Q: The target is the acyl-coenzyme A thioesterase THEM4, from Actinomycetes.

Target sequence: MVAVHVFDGRHRGAPGIAHGGAVVTVLDDMVGMLLYVVGEMAVTRKLDTEFFAPVLLGTRYEVSADLVSRTGRKLKVRAELREATTGQRVASAVGLFIVVTLEHFTSTLGKSSPNHVVETAIPQQVSDHDDTPTTH

Starting binder: GFGAAPGGEENLLQNARTARLIAAGPLFDDPAARRELLRLADRFERTARGFDRLSDAEQRRRLRELVRIAARMDELVVRVMLARLRARQQ

Computed backbone of the complex, before any changes:
């Protein structure tokens, strides 16, 4: 699964460079959408991110994600950020995701279990203070 | 989510395409739910077209509508996920 992304000045870290948190958010969002596309309902357990080059504001990037493996309720996903023109990889993430259960999911809607992981479904416009920055 | 993160018209149109991919996928096997997600994606796309050519004030107004549509798409995904989890718990 592939999409294009351009970072703007709202997410700058240093002059002309996107903040690392904005890059992680884009990678995690792409993974969440991949999981919906393939029919998996899962939550992020872990997301390990690496940066290989500065991520530039105003530059077109390709963000891609792939399902690497499935073991029981554990899903391993890889995402990459590449400059669209050169193909240069500038960032990557490897995620571990856990398939949700009905009890877990209902606890996010009505607080029915002490083991809930996610409080609400998350639209892309959710504030910077939400507990789950992704929608997967 | 499908939220209207401001990344310009291209990113907005990509959100509509992603919604269509999800509608065509295995989560949305209920035809009525699939049709509704496709309807919302079409509305999102129409609302997003021409965004980059708008003034800042017009962009803010348009973005408020895009956020509302995205919230409806997210609510629909949550409803579909709940229904599928209930079916699995049998």
């Amino acid at each position: 699964m592939v999409a294009v992304h351009v970072f703007d000045g709202r997410h700058r870290g240093a002059p002309g460079i996107a903040h690392g948190g904005a890059v992680v958010t884009v990678l995690d969002d792409m993974v969440g959408m991949l999981l919906y596309v393939v029919g998996e309902m899962a939550v992020t357990r872990k997301l390990d991110t690496e940066f290989f080059a500065p991520v530039l504001l105003g530059t077109r990037y390709e963000v891609s994600a792939d399902l690497v493996s499935r073991t029981g309720r554990k899903l391993k996903v890889r995402a990459e950020l590449r400059e669209a023109t050169t193909g240069q990889r500038v960032a990557s993430a490897v995620g571990l995701f856990i398939v949700v259960t009905l009890e877990h999911f209902t606890s996010t809607l009505g607080k029915s279990s002490p083991n809930h992981v996610v409080e609400t479904a998350i639209p892309q416009q959710v504030s910077d203070h939400d507990d789950t920055p992704t929608t997967h | 989510g499908f939220g209207a993160a401001p990344g310009g018209e291209e990113n907005l149109l990509q959100n509509a395409r992603t919604a269509r991919l999800i509608a065509a996928g295995p989560l949305f096997d209920d035809p009525a739910a699939r049709r509704e997600l496709l309807r919302l994606a079409d509305r999102f796309e129409r609302t997003a077209r021409g965004f980059d050519r708008l003034s800042d004030a017009e962009q803010r107004r348009r973005l408020r509508e895009l956020v509302r549509i995205a919230a409806r798409m997210d609510e629909l995904v949550v409803r579909v996920m709940l229904a599928r989890l209930r079916a699995r718990q049998q």

A: All structures and binding changes here come from computation, not measurement.

Q: The first trial puts tyrosine in place of the binder's Gly1, histidine in place of Ala4 and isoleucine in place of Gly25. What happens?

A: In the binder's loops, Gly1 grazes target Asp29, Met33 and Thr135, Gly25 grazes target Val37, and Ala4 has no steady partner. The edits are predicted to weaken binding greatly, leaving no reliable pose. The loops may need glycine's flexibility.

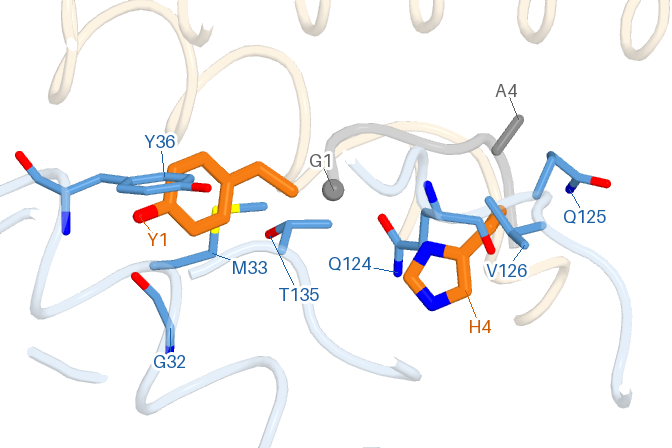
Tyr1 and His4 overlaid on the earlier pose near target Met33 and Tyr36, with old side chains gray, new ones orange and the target blue. In every panel, a dashed line is a polar contact in that particular model; the text follows the consensus of the predictions, so the two can differ.

Q: What about valine in place of Leu27 and asparagine in place of Arg86, which touch target Met41 and Leu102 respectively?

A: The pair is computed to be unfavorable. Asn86 keeps Leu102, but Val27 meets target Gly39 in a shifted pose, perhaps being too short for Met41.

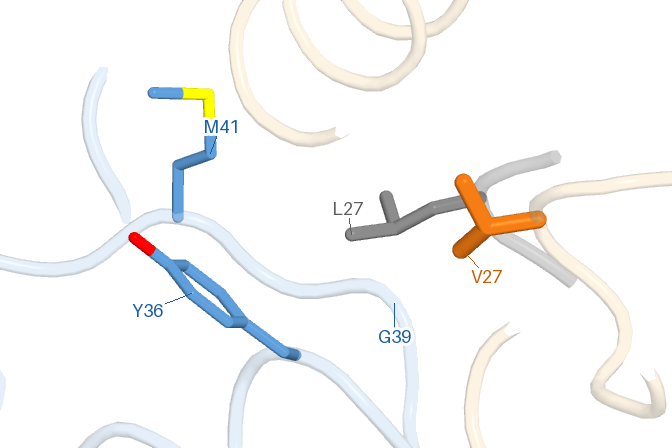
Valine in place of Leu27, with target Tyr36, Gly39 and Met41.

Q: And asparagine in place of Thr18, against target Met33, with alanine in place of Pro26, against target Val38 and Gly39?

A: This is expected to help, and becomes the incumbent, the design that later edits build on. Asn18 keeps Met33, while Ala26 keeps Val38 and forms a backbone hydrogen bond with target Val37, plausibly using the amide hydrogen that proline lacks. The pose shifts, and binder Asn11 moves its hydrogen bond from target His5 to the Val6 backbone.

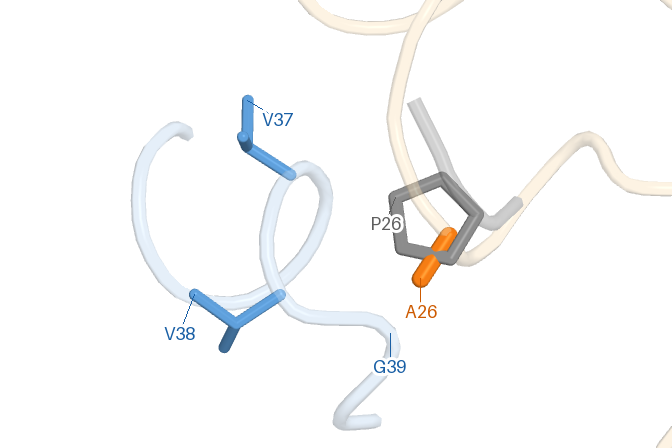
Alanine in place of Pro26, with target Val37, Val38 and Gly39.

Q: Next come valine in place of that Asn11, methionine in place of Arg64 and asparagine in place of Asp74.

A: On the third helix, Arg64 has no lasting contact and Asp74 only brushes target Val118. By the model, this variant is far less likely to bind. No dependable pose emerges, possibly because valine's side chain cannot hydrogen-bond.

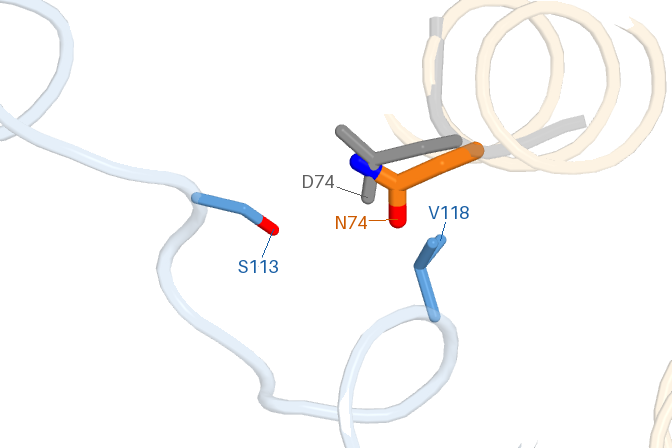
Asparagine in place of Asp74, overlaid on the earlier pose near target Ser113 and Val118.

Q: How about leucine in place of Phe2, tyrosine in place of Leu12 and leucine in place of Met81?

A: Phe2 skims target Pro123, Leu12 has no steady partner, and Met81 lies against target Tyr36, Met41 and Phe105. The set is predicted to destabilize the complex severely. Leu2 and Tyr12 reach target Arg10 and Ala121, but Leu81 retains only Met41. Losing the aromatic neighbors may outweigh the gains.

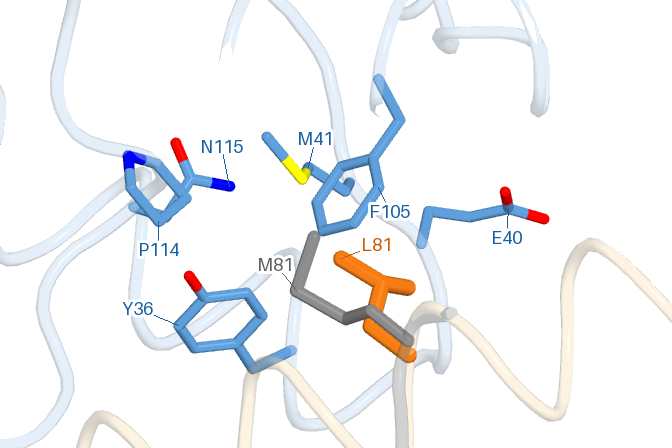
Leucine in place of Met81, with target Tyr36, Met41 and Phe105.

Q: What of methionine in place of Asn11 and leucine in place of Asn18, the partners of target Val6 and Met33?

A: They are expected to hurt badly, and the binder cannot be placed reliably. The loss of Asn11's amide is again a possible cause.

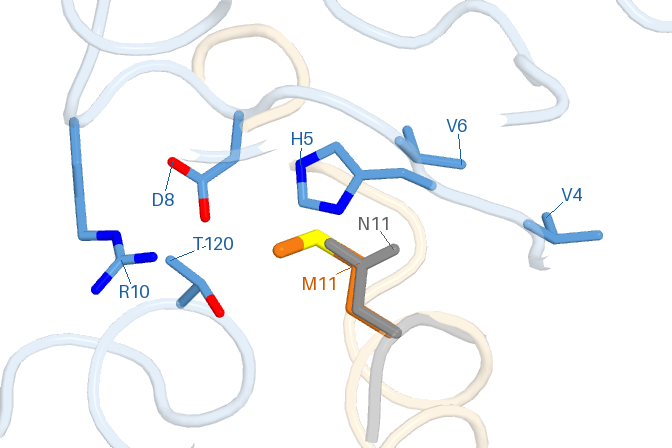
Methionine in place of Asn11, overlaid on the earlier pose near target His5 and Val6.

Q: And tryptophan in place of Asn11, with leucine in place of Arg88, which grazes target Gly39, Met41 and Val99?

A: The computed effect is very unfavorable, with no trustworthy pose. Tryptophan may be too bulky to approach the target backbone as asparagine does.

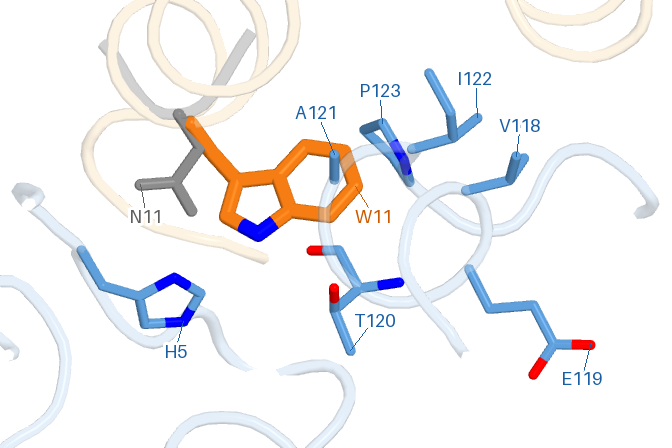
Tryptophan in place of Asn11, overlaid on the earlier pose near target His5 and Thr120.

Q: Suppose leucine goes in place of Asn11 and methionine in place of Gln14?

A: Gln14 rests on target Ala3 and Val4 and hydrogen-bonds to the Val4 backbone, as Asn11 does at Val6. Binding is predicted to weaken sharply. The pose is uncertain, but neither new side chain can donate those bonds.

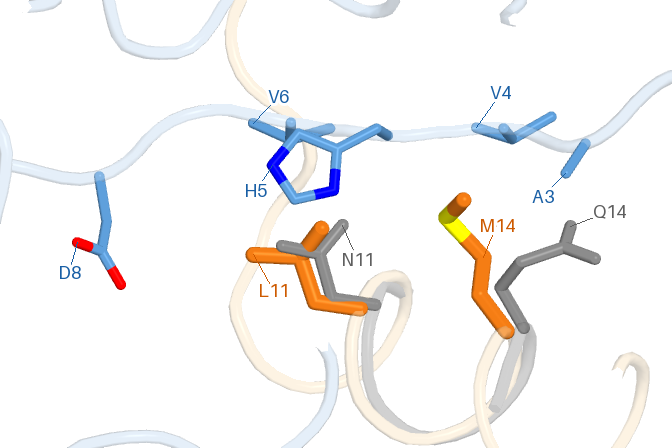
Leu11 and Met14 overlaid on the earlier pose near target Ala3, Val4 and Val6.

Q: What about phenylalanine in place of Gly7, lightly touching target Val6, and isoleucine in place of Asn18, on target Met33?

A: The model makes this much less likely to bind. Phe7 gains target Asp8, Arg10 and His11, and Ile18 keeps Met33, while binder Leu27 loses target Met41. These contacts don't readily explain so large a drop.

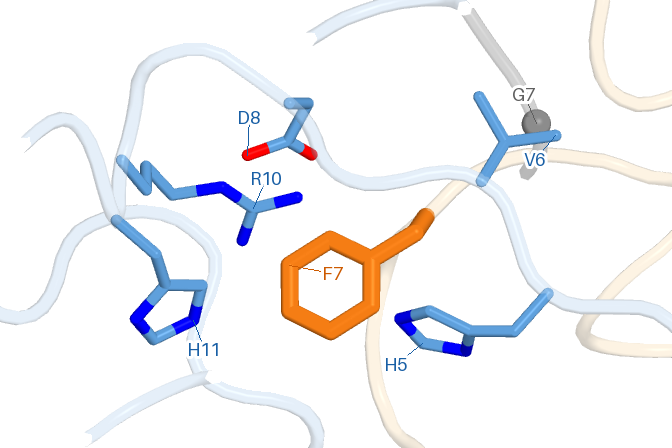
Phenylalanine in place of Gly7 near target Asp8, Arg10 and His11, with the old binder overlaid on the new pose.

Q: Then tyrosine in place of Phe2, which skims target Pro123, and valine in place of the unengaged Leu12?

A: A large destabilization is predicted, with no settled pose. The sparse contacts offer no explanation.

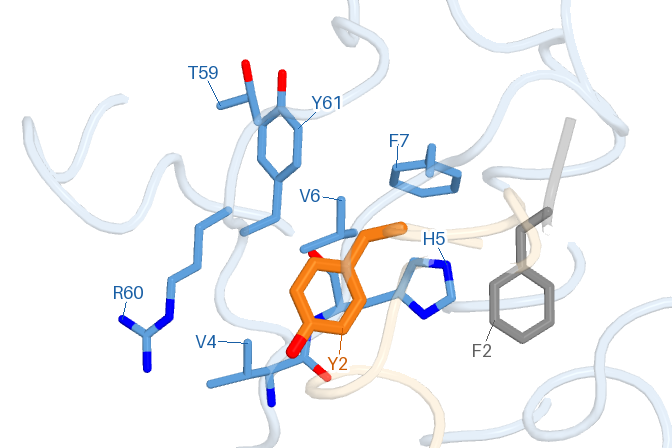
Tyrosine in place of Phe2, overlaid on the earlier pose near target Phe7 and Arg60.

Q: How does tyrosine in place of Asn11 fare alongside isoleucine in place of Val78, a neighbor of target Phe105?

A: The pair is computed to be strongly unfavorable and lacks a reliable pose. Isoleucine is a conservative change, so suspicion falls on losing Asn11's bond.

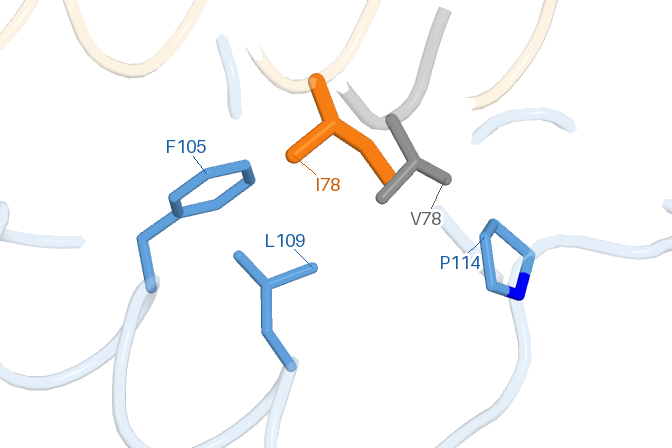
Isoleucine in place of Val78, with target Phe105, Leu109 and Pro114.

Q: And aspartate in place of Asn11, with glutamine in place of Leu85?

A: Leu85 nestles among target Met41, Val100, Thr101, Leu102 and Phe105. These edits are expected to hurt greatly, and no clear pose remains. Aspartate has asparagine's shape but cannot donate its hydrogen bond, while glutamine brings polarity to a greasy patch. Either could be responsible.

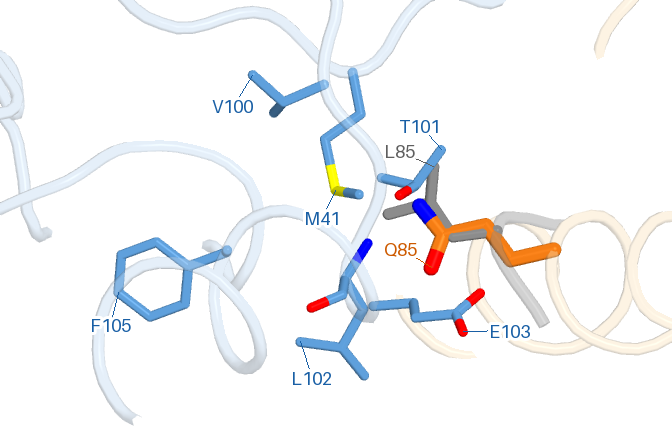
Glutamine in place of Leu85, with target Met41, Leu102 and Phe105.

Q: Next is isoleucine in place of Ala5, which has no steady partner, and valine in place of Ile22, on target Tyr36.

A: This is predicted to strengthen binding and becomes the incumbent. Ile5 stays unengaged and Val22 keeps Tyr36. As the pose shifts, binder Phe2 takes over target Met33 from binder Asn18, perhaps a better hydrophobic match, though neither edit can be credited alone.

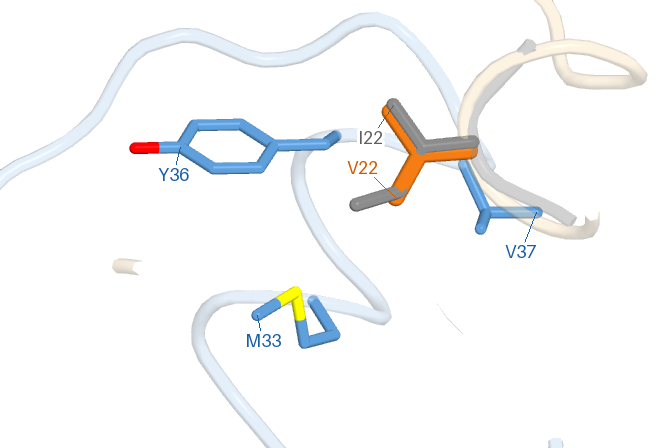
Valine in place of Ile22, with target Met33, Tyr36 and Val37.

Q: What about alanine in place of Pro6, which lacks a lasting contact, and histidine in place of Met81, amid target Tyr36, Met41 and Phe105?

A: The variant is less likely to bind, by the model. His81 hydrogen-bonds to the backbone of target Glu40 and Met41 but loses Phe105, and binder Leu85 loses Met41. The polar bonds apparently don't repay the lost packing.

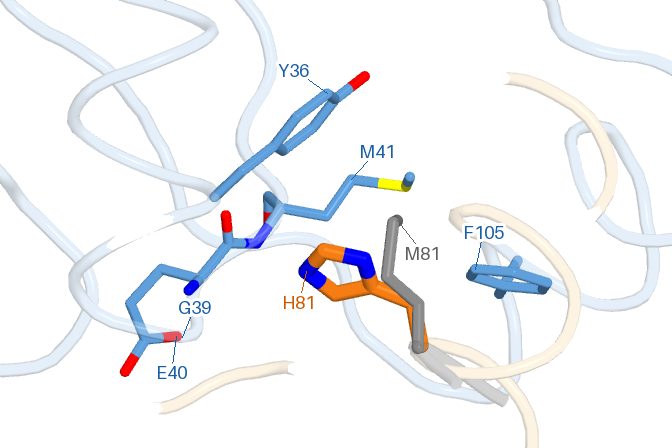
Histidine in place of Met81, with target Glu40, Met41 and Phe105.

Q: And alanine in place of Pro6 again, with proline in place of Gly7 and glutamate in place of Leu21?

A: Gly7 now brushes target Asp8 and Arg10, and Leu21 lies on target Met1. The trio is predicted to stabilize the complex and is carried forward. Ala6 grazes target His5, Pro7 and Glu21 keep the old partners, and binder Asn18 also reaches Met1. Proline may stiffen the loop, and glutamate may suit the target's positive amino terminus.

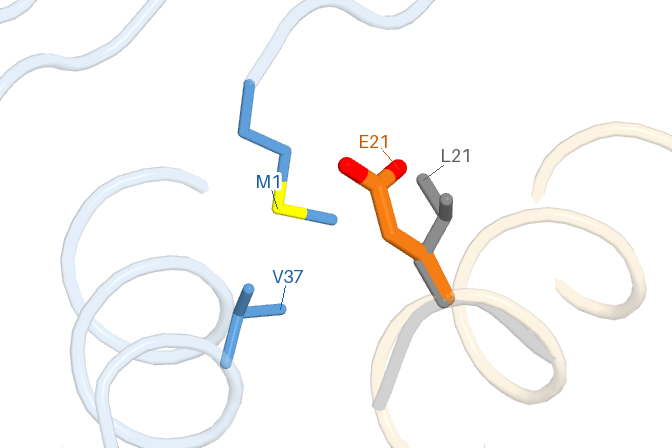
Glutamate in place of Leu21 near target Met1 and Val37, with the old binder overlaid on the new pose.

Q: What of glutamate in place of Asp74, now without a steady contact, and histidine in place of Met81, on target Met41 and Phe105?

A: That is expected to hurt. Glu74 hydrogen-bonds to target Tyr36 and His81 to the Met41 backbone, but His81 misses Phe105 and binder Leu85 again loses Met41, suggesting the same poor trade.

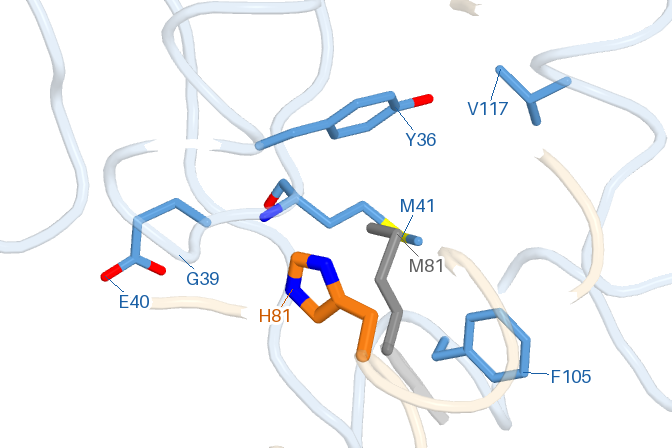
Histidine in place of Met81, with target Tyr36, Glu40 and Met41.

Q: How about leucine in place of Gln14, glutamine in place of Arg72 and threonine in place of Asp74?

A: Only Gln14 steadily engages the target, at Ala3 and Val4. Much weaker binding is predicted, with no dependable pose, probably because leucine cannot supply the bond to Val4's backbone.

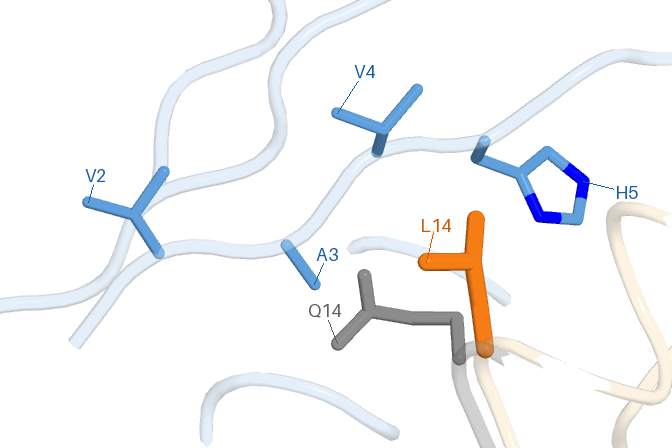
Leucine in place of Gln14, with target Ala3 and Val4.

Q: And phenylalanine in place of the unengaged Leu76, with histidine in place of Met81, still on target Met41 and Phe105?

A: This is computed to be highly unfavorable. Phe76 finds no partner, His81 touches target Glu40 and Met41 without hydrogen bonds, and binder Leu85 loses Met41. Little seems to offset the lost packing.

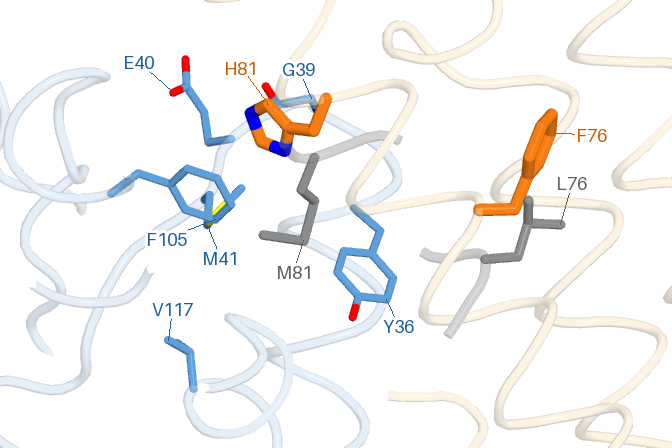
His81 and Phe76, with target Glu40, Met41 and Phe105.

Q: Which design is best overall?

A: The incumbent carrying Ile5, Ala6, Pro7, Asn18, Glu21, Val22 and Ala26, which by the model is far more likely to bind than the start.

Final binder: GFGAIAPGEENLLQNARNAREVAAGALFDDPAARRELLRLADRFERTARGFDRLSDAEQRRRLRELVRIAARMDELVVRVMLARLRARQQ

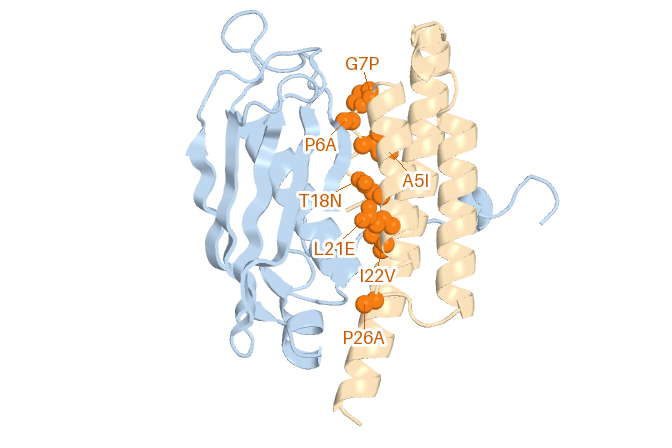
The final complex, with the target pale blue, the binder pale orange and side chains changed from the start as orange spheres.

Q: What does this target want from a binder?

A: Edits always come in groups here, so single-position lessons are inferences. On the binder's first helix, the predictions favor the amides Asn11 and Gln14, bonded to the backbone of target Val6 and Val4, with binder Glu10 salt-bridged to target Arg60. They favor hydrophobic Phe2 on target Met33 and Val22 on target Tyr36, followed by small Ala26 with its backbone bonded to target Val37, and Leu27 long enough to reach target Met41.

On the third helix, they favor a nonpolar face of Val77, Val78, Met81, Leu82 and Leu85 over target Tyr36, Met41, Leu102 and Phe105. They argue against replacing Asn11 or Gln14, putting histidine or leucine in place of Met81, or giving up that face's packing for extra hydrogen bonds.